The target's site poses a mixed problem. Greasy aromatic rings and prolines sit among acidic side chains, with a few arginines close by. A binder must cover the rings with nonpolar surface, answer the negative charges with positive ones, and avoid burying a polar group that has no partner. The target is a DUF952 domain-containing protein from the Terrabacteria group, and the binder is an 83-residue helical minibinder. Every structure and every binding effect described here was computed, and none was measured.

Target sequence: MSVATGPAADERVTYLHLVPEPVWRANQREEYFPEAFDREGFIHCTIGDAELIAAANRFYVEDPRSFLVLTLDPARITSPVTIEDPRSVFPHIFGPLNRDAVIGTRRMSRDAGGTFLSIEPAGPMEQ

Starting binder sequence: SEVAREAKEAFRRARERLLARLGDGPEDEKLKKQVELMYLAAVFLINKAEERGDPEAVLRHIERYGRVFEGAEEKVRALVEAR

In silico complex, binder last:
């Protein structure tokens, strides 16, 4: 019985996390902490591409860096996760993200003004 | 180690101080839950780093969670002062 379950309770659901490419590439540690972690105490995630694009445009349009989208398997996340927003689409991870929870990487596309447009497959090799 | 023990105790005391300032409103309950989870994560990471013999990771976790708790203190202060 799947009474009172939101999208985040679906075991086939993935979480998405937006990270500047230089931050992700510089971090070689097993335990990943995003730049905002020290201020906020948790990692922001979203469920669904549209929600992530909307969040990117709300918070990151002035940030000129290239952004990656990490696809996370919730079953592999070792830190506690809460989902308290009314629509159940904004998981918060209270602790570091273990890197083996990342099952895919995609890239945000942007227009010349910095508006985030879509999430695209990641390119082959990065420099 | 003594550094790890002292840090965990300091985080426990910070947790207690923050929880004591929070009331029963919905924003208060949200912050209480966040503070609890921040404390548990700090202790877990420090303990795990000690178990694997990684003193540099112990110090990194102490420094990071020191800043995390400073952020939590600011959130609690702002909520209390808005009343």
């Amino acid at each position: 019985m799947s009474v009172a379950t939101g999208p985040a309770a679906d075991e086939r659901v993935t979480y998405l996390h937006l990270v500047p490419e230089p931050v992700w590439r510089a971090n070689q540690r097993e335990e990943y902490f995003p730049e905002a972690f020290d201020r906020e105490g948790f990692i922001h995630c979203t469920i669904g591409d549209a929600e992530l694009i909307a969040a990117a445009n709300r918070f990151y349009v002035e940030d000129p860096r290239s952004f990656l989208v990490l696809t996370l398997d919730p079953a592999r996340i070792t830190s506690p996760v809460t989902i308290e927003d009314p629509r159940s689409v904004f998981p918060h991870i209270f602790g570091p993200l273990n890197r083996d929870a990342v099952i895919g990487t995609r890239r945000m596309s942007r227009d010349a003004g910095g508006t985030f447009l879509s999430i695209e497959p990641a390119g082959p090799m990065e420099q | 180690s003594e550094v790890a023990r002292e840090a965990k105790e300091a985080f426990r005391r910070a947790r207690e101080r923050l929880l004591a300032r929070l009331g029963d409103g919905p924003e208060d309950e949200k912050l209480k839950k966040q503070v609890e989870l921040m404390y548990l994560a700090a202790v877990f990471l420090i303990n795990k780093a000690e178990e694997r013999g990684d003193p540099e990771a112990v110090l990194r976790h102490i420094e990071r969670y020191g800043r995390v708790f400073e952020g939590a203190e600011e959130k609690v202060r702002a909520l209390v002062e808005a009343r």

On the target, Phe33, Phe37, Phe42 and Phe94 supply the aromatic surface, with Pro80 and Pro96 beside it. Glu31, Asp38, Glu40 and Glu84 carry negative charge, while Arg29 and Arg39 are positive. The binder meets this surface with its second and third helices. In the starting model, Leu37 and Leu45 on helix 2 lay against the prolines, with Leu37 also touching Phe94. On helix 3, Arg64, Tyr65, Arg67 and Val68 gathered around Phe37 and Asp38. This design was the first running best.

## Trial 1: Arg64Lys

Binder Arg64, on helix 3, packed against target Phe33 and Phe37 and formed a salt bridge with Asp38. The substitution kept the positive charge but changed the group that carried it. It brought a large predicted loss, so the running best was unchanged. The variant's binding pose could not be modelled reliably, so its contacts offer no explanation. Loss of charge cannot be the reason, since lysine is also positive.

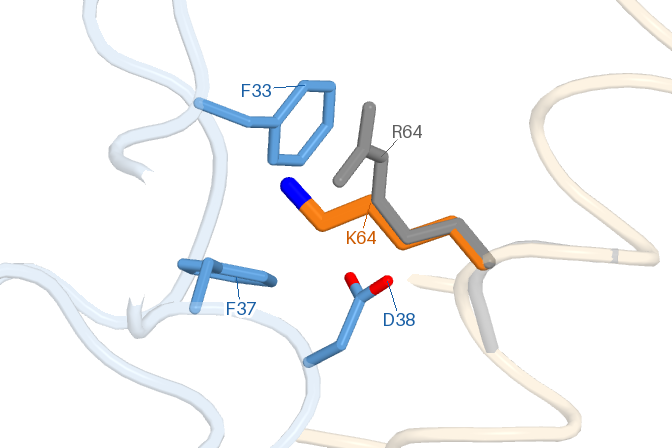
Arg64Lys laid onto the earlier design's pose, with the old side chain in gray, the new one in orange and target residues Phe33, Phe37 and Asp38 in blue. Each close-up shows one of several predicted models, with close polar atoms joined by dashes; some don't hold up in repeat predictions, and the text doesn't count them.

## Trial 2: Val68Phe

Val68, on helix 3 of the binder, rested on target Phe37 and Asp38. Phenylalanine offered a much larger, aromatic side chain at the same place. The calculation strongly disfavored it, and valine stayed. No trustworthy pose emerged, but the added bulk may have been too much for a position already close to the target.

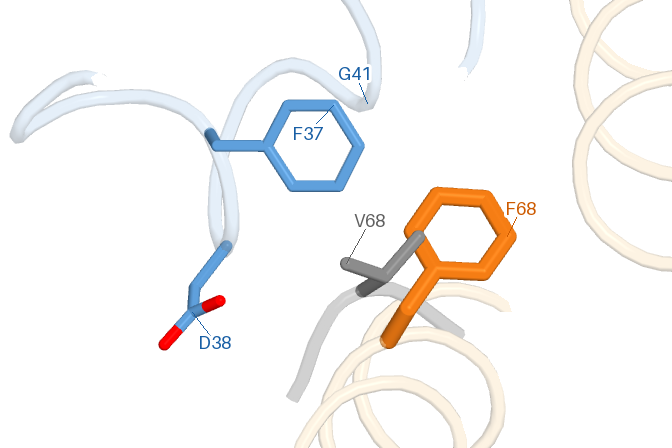
Val68Phe beside target residues Phe37, Asp38 and Gly41.

## Trial 3: Arg60Asp and Lys75Phe

Both substitutions fell on helix 3. Arg60 packed on target Arg29 despite their like charges, and Lys75 hydrogen-bonded to the backbone of Glu40. Predicted binding was weaker for the pair, and neither substitution was kept. Asp60 and Phe75 both lacked lasting contacts with the target. The loss may reflect the missing interactions, though the pair does not show which position mattered more.

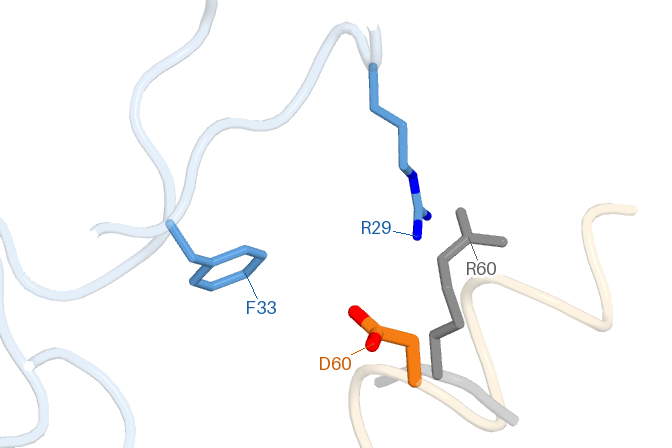
Arg60Asp near target residues Arg29 and Phe33.

## Trial 4: Leu45Trp

Leu45, on helix 2, packed on target Pro96. Tryptophan brought a broad aromatic surface and a polar ring nitrogen. The variant was predicted to bind much worse, and leucine was retained. Yet Trp45 touched Glu31, Thr78 and Pro96 and hydrogen-bonded to Ser79, while binder His61 gained packing on Phe33. These extra contacts do not explain the loss; the cost of fitting so large a side chain is one possibility.

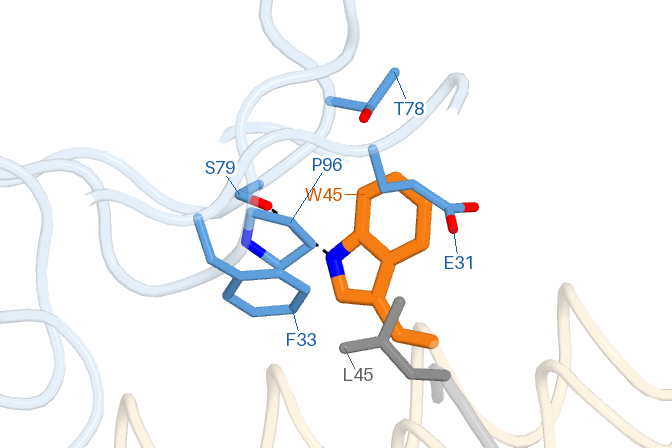
Leu45Trp among target residues Glu31, Phe33, Thr78, Ser79 and Pro96.

## Trial 5: Tyr65Val

On helix 3, Tyr65 of the binder packed against target Phe37. Valine was smaller and had neither the ring nor the hydroxyl. A large loss in affinity was expected from the calculation, so the running best kept its tyrosine. Val65 made no steady contact with the target, although Leu45 gained packing on Phe33. The loss of aromatic surface facing Phe37 is a likely reason.

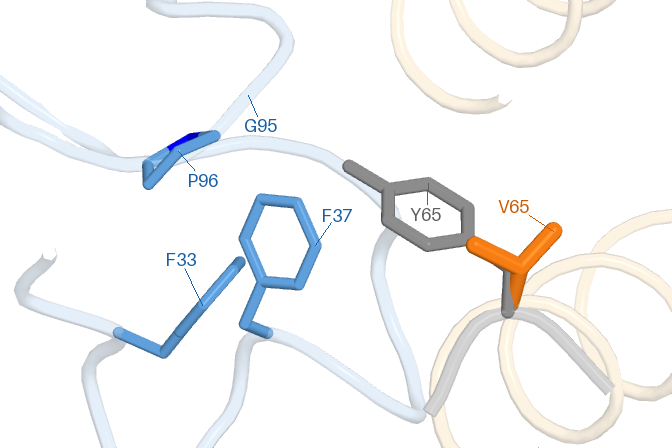
Tyr65Val near target residues Phe33, Phe37, Gly95 and Pro96.

## Trial 6: Ala41His and Arg52Asn

Both positions lie on helix 2. Ala41 only grazed target Phe94 and Gly95, whereas Arg52 formed a salt bridge with Glu31. Together the substitutions were predicted to bind far worse, and both were dropped. His41 packed on Ser79, Pro80 and Gly95, but Asn52 made no steady contact, and His61 lost its hydrogen bond to Glu31. Weaker pairing with Glu31 may have contributed, but the two effects cannot be separated.

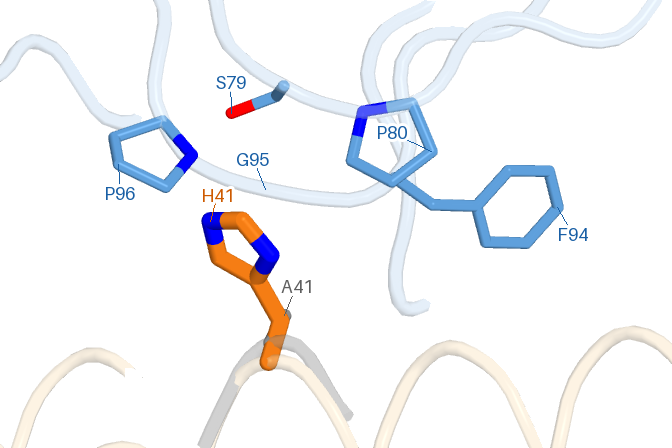
Ala41His beside target residues Ser79, Pro80, Phe94, Gly95 and Pro96.

## Trial 7: Gln34Arg and Met38Lys

These helix 2 positions sit one turn apart. Gln34 packed on target Phe94, and Met38 on Gly41. Here the calculation returned a predicted gain, and both substitutions entered the running best. Arg34 packed on Phe42 and Phe94 and formed a salt bridge with Glu84. Lys38 hydrogen-bonded to the backbone of Glu40 and touched Gly41 and Phe94. Elsewhere, His61 gained packing on Phe33, while Lys75 lost its hydrogen bond to Glu40. Added positive charge near acidic residues is a plausible reason, with the credit shared between the two.

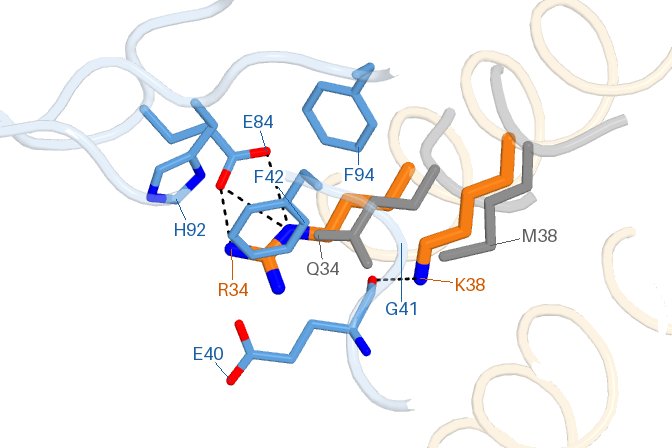
Gln34Arg and Met38Lys with target residues Glu40, Gly41, Phe42, Glu84, His92 and Phe94.

## Trial 8: Leu37Arg

Leu37, at the center of the helix 2 contact, packed on target Pro80 and Phe94. Arginine replaced this nonpolar side chain with a long, charged one. The outcome was a large predicted loss, and leucine remained. The model gave no dependable pose for the variant. Placing a charge where a greasy side chain had met a proline and an aromatic ring probably hurt.

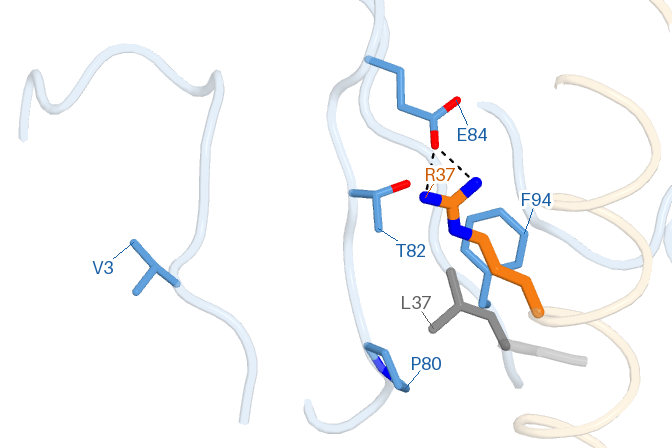
Leu37Arg near target residues Val3, Pro80, Thr82, Glu84 and Phe94.

## Trial 9: Ala41Trp and Arg60Tyr

Ala41, on helix 2, made slight contact with target Phe94. Arg60, on helix 3, packed on Arg29 despite the like charge. Two aromatic residues took their places. The pair was predicted to bind far worse, leaving the running best as it was. With no reliable pose for either new side chain, the contacts cannot say why, or which substitution did the harm.

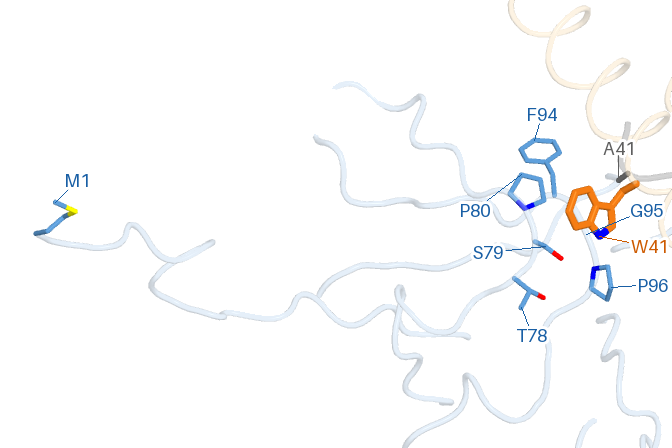
Ala41Trp with target residues Met1, Thr78, Ser79, Pro80, Phe94, Gly95 and Pro96.

## Trial 10: Gly71Asn

Gly71, on helix 3, has no side chain and barely met target Arg39. Asparagine added a short polar group. The calculation favored it, and Asn71 joined the running best. The new side chain hydrogen-bonded to the backbone of Asp38 and packed on Arg39, while Lys75 gained a hydrogen bond to the backbone of Arg39. The added polar contacts probably helped.

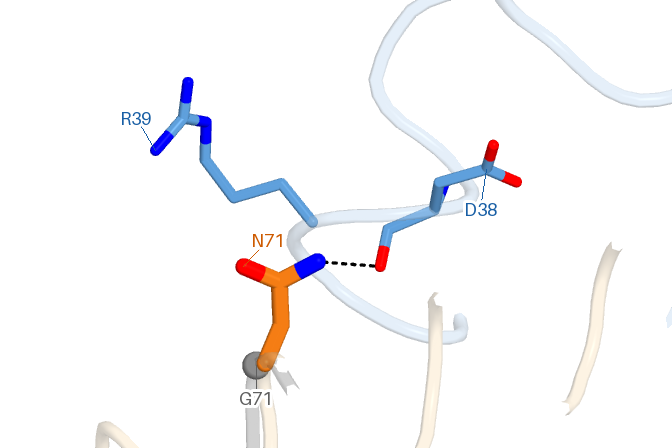
Gly71Asn beside target residues Asp38 and Arg39.

## Trial 11: Leu37Ile and Tyr65Phe

Leu37 now packed on target Phe94, and Tyr65 on Phe37. Both substitutions were conservative: one moved a branch of the side chain, and the other removed a hydroxyl. Even so, predicted binding was much weaker, and neither was carried forward. Ile37 still packed on Phe94, but Phe65 touched the target only lightly. Arg60 gained a salt bridge with Glu31, while His61 lost its hydrogen bond to that residue. Weaker packing at position 65 may be part of the reason, but the pair leaves the cause open.

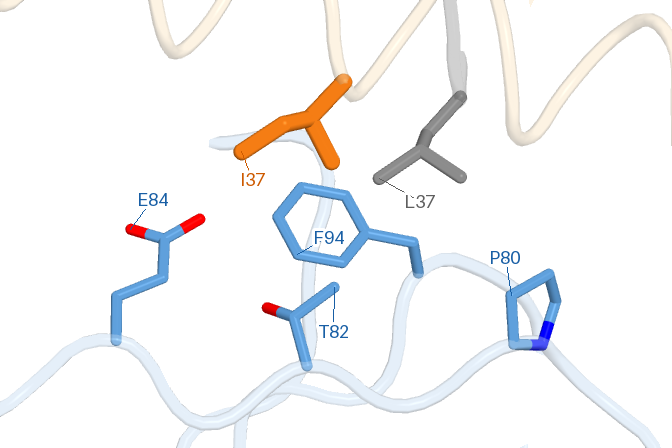
Leu37Ile near target residues Pro80, Thr82, Glu84 and Phe94.

## Trial 12: Arg52Tyr and Arg60Val

Arg52, on helix 2, now barely reached target Glu31, and Arg60, on helix 3, still packed on Arg29. Both substitutions removed a positive charge. The pair is expected to reduce affinity, so both arginines stayed. Neither Tyr52 nor Val60 held a steady contact. Lys48 gained a salt bridge with Glu31, but His61 lost its hydrogen bond there. Lost contacts probably outweighed any relief from the like charges of Arg60 and Arg29.

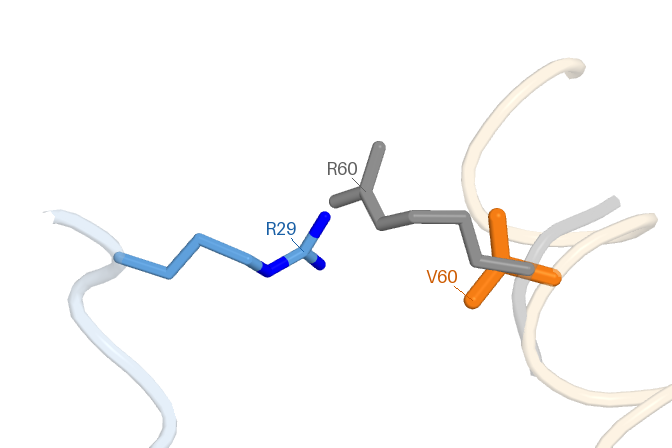
Arg60Val beside target residue Arg29.

## Trial 13: Arg60His and Lys75Arg

Both residues are on helix 3. Arg60 packed on target Arg29, and Lys75 hydrogen-bonded to the backbone of Arg39. A large predicted loss followed, and the running best did not change. His60 made only faint contact with Arg29 and Phe33. Arg75 kept the hydrogen bond but lay near the like charge of Arg39. His61 also lost its contacts with Glu31 and Phe33, which may account for some of the loss.

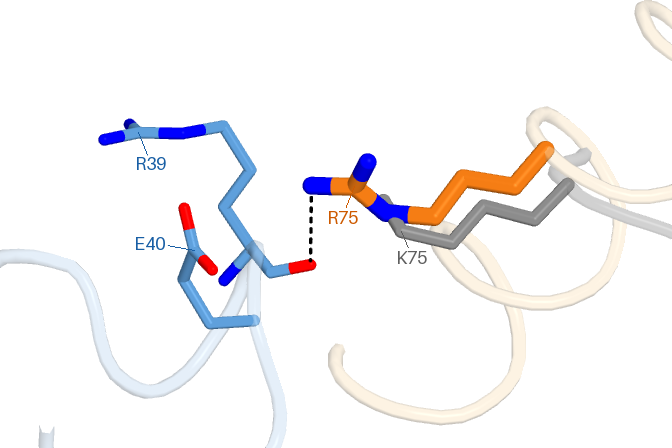
Lys75Arg near target residues Arg39 and Glu40.

## Trial 14: Val68Leu

Val68 now packed on target Phe37, Asp38 and Gly41. Leucine was also nonpolar, only slightly larger. The calculation nevertheless disfavored it strongly, and valine was kept. Leu68 still packed on Phe37 and Asp38, but Lys38 lost its hydrogen bond to the Glu40 backbone and its packing on Gly41 and Phe94. The extra bulk may have disturbed this neighboring part of the interface.

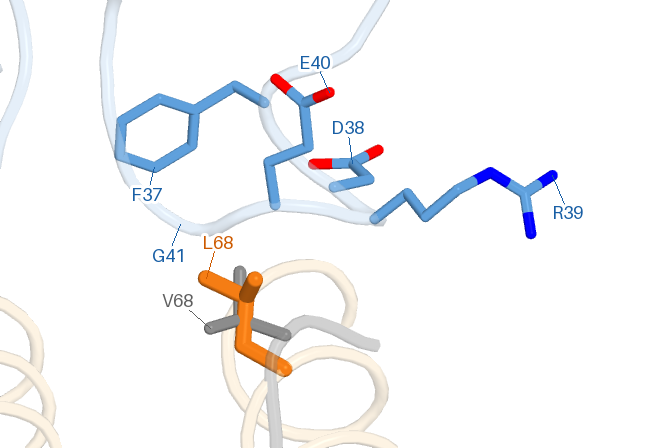
Val68Leu with target residues Phe37, Asp38, Arg39, Glu40 and Gly41.

## Trial 15: Arg12Glu

Arg12 is on helix 1, away from the interface, and had no steady contact with the target. Glutamate reversed its charge. Predicted binding was essentially unchanged, and the substitution was not adopted. Glu12 did not touch the target either, which fits the flat result.

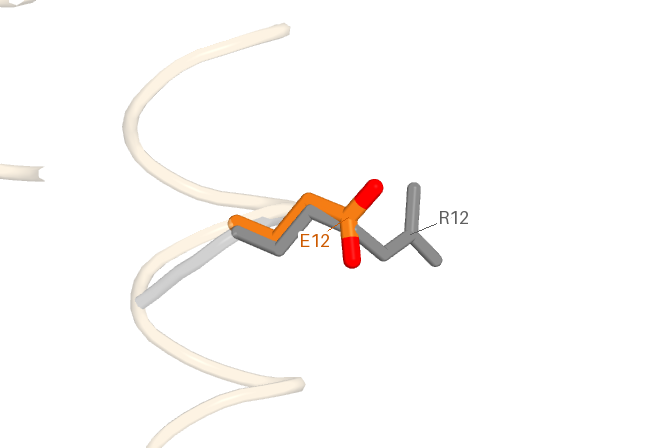
Arg12Glu on helix 1, with no target residue close enough to be drawn.

## Trial 16: Lys30Arg

Lys30, on helix 2, just brushed target Glu84. Arginine preserved the positive charge. The calculation saw no real difference, and lysine stayed. Arg30 packed on Glu84 and formed a salt bridge with it. Since Arg34 already paired with Glu84, a second positive partner may have added little.

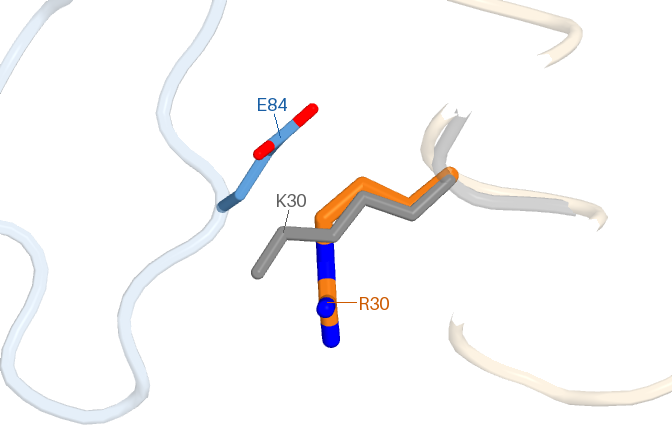
Lys30Arg beside target residue Glu84.

## Trial 17: Ala41Val

Ala41, on helix 2, was still in only slight contact with target Phe94. Valine was a modestly larger nonpolar replacement, tested alone. It is predicted to bind better, and Val41 became part of the running best. It packed on Pro80 and Phe94, and Leu37 also gained packing on Pro80, though Lys38 no longer packed on Gly41. Greater nonpolar contact is the likely reason.

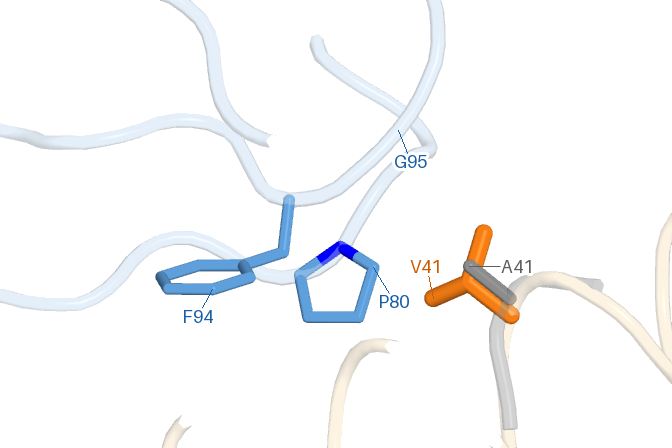
Ala41Val near target residues Pro80, Phe94 and Gly95.

## Trial 18: His61Lys and Arg64Leu

On helix 3, His61 hydrogen-bonded to target Glu31 and packed on Phe33. Arg64 packed on Phe33 and Phe37 and paired with Asp38. The two substitutions together left predicted binding about level, and the running best stood. Lys61 formed a salt bridge with Glu31 and kept its packing on Phe33. Leu64 packed on Phe33, Phe37 and Asp38 but gave up the salt bridge. A charge pair gained at one position may have offset the one lost at the other.

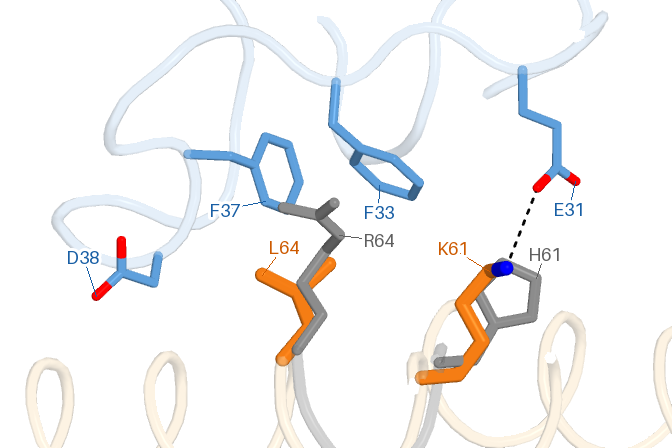
His61Lys and Arg64Leu with target residues Glu31, Phe33, Phe37 and Asp38.

## The final design

The overall best was the design reached in trial 17. It carries Gln34Arg, Met38Lys, Ala41Val and Gly71Asn, and its predicted binding is far stronger than that of the starting design.

Final binder sequence: SEVAREAKEAFRRARERLLARLGDGPEDEKLKKRVELKYLVAVFLINKAEERGDPEAVLRHIERYGRVFENAEEKVRALVEAR

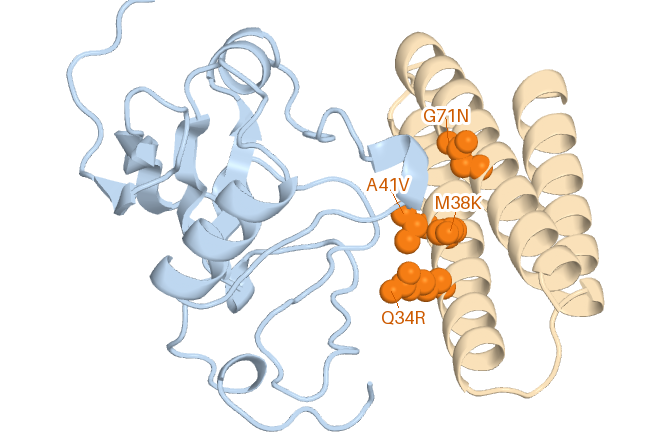
The whole final complex, with the target in pale blue, the binder in pale orange and the side chains that differ from the start as orange spheres.

## What this target wants from a binder

The predictions favor a compact nonpolar strip on helix 2 facing Pro80, Phe94 and Pro96. Leucine suits position 37, where arginine alone fared badly. Isoleucine also failed there, but only alongside Tyr65Phe. Valine suits position 41, while histidine and tryptophan did poorly in pairs that leave their own effects uncertain. At position 45, leucine was preferred to tryptophan, despite the latter's additional contacts.

Around this strip, positive side chains should meet the acidic residues. Arg34 and Lys38 were favored together, near Glu84 and the Glu40 backbone. A further charge pair with Glu84 from position 30 brought no clear benefit.

On helix 3, position 68 calls for valine, since both larger nonpolar residues lost heavily. Position 65 calls for tyrosine over valine; the case against phenylalanine is less certain. Asparagine at position 71 can reach the Asp38 backbone. Arg64 should not simply become lysine, though leucine was tolerated alongside His61Lys. Arg67 also pairs with Asp38 in the model, but it was never varied.

Arg60 sits near the like charge of Arg29, yet none of its four replacements helped. Each was tested with another substitution, so its own value remains unsettled, as do those of Arg52 and Lys75. The main things to avoid are a charge in the nonpolar strip, excess bulk at position 68, and the assumption that more modelled contacts mean stronger predicted binding.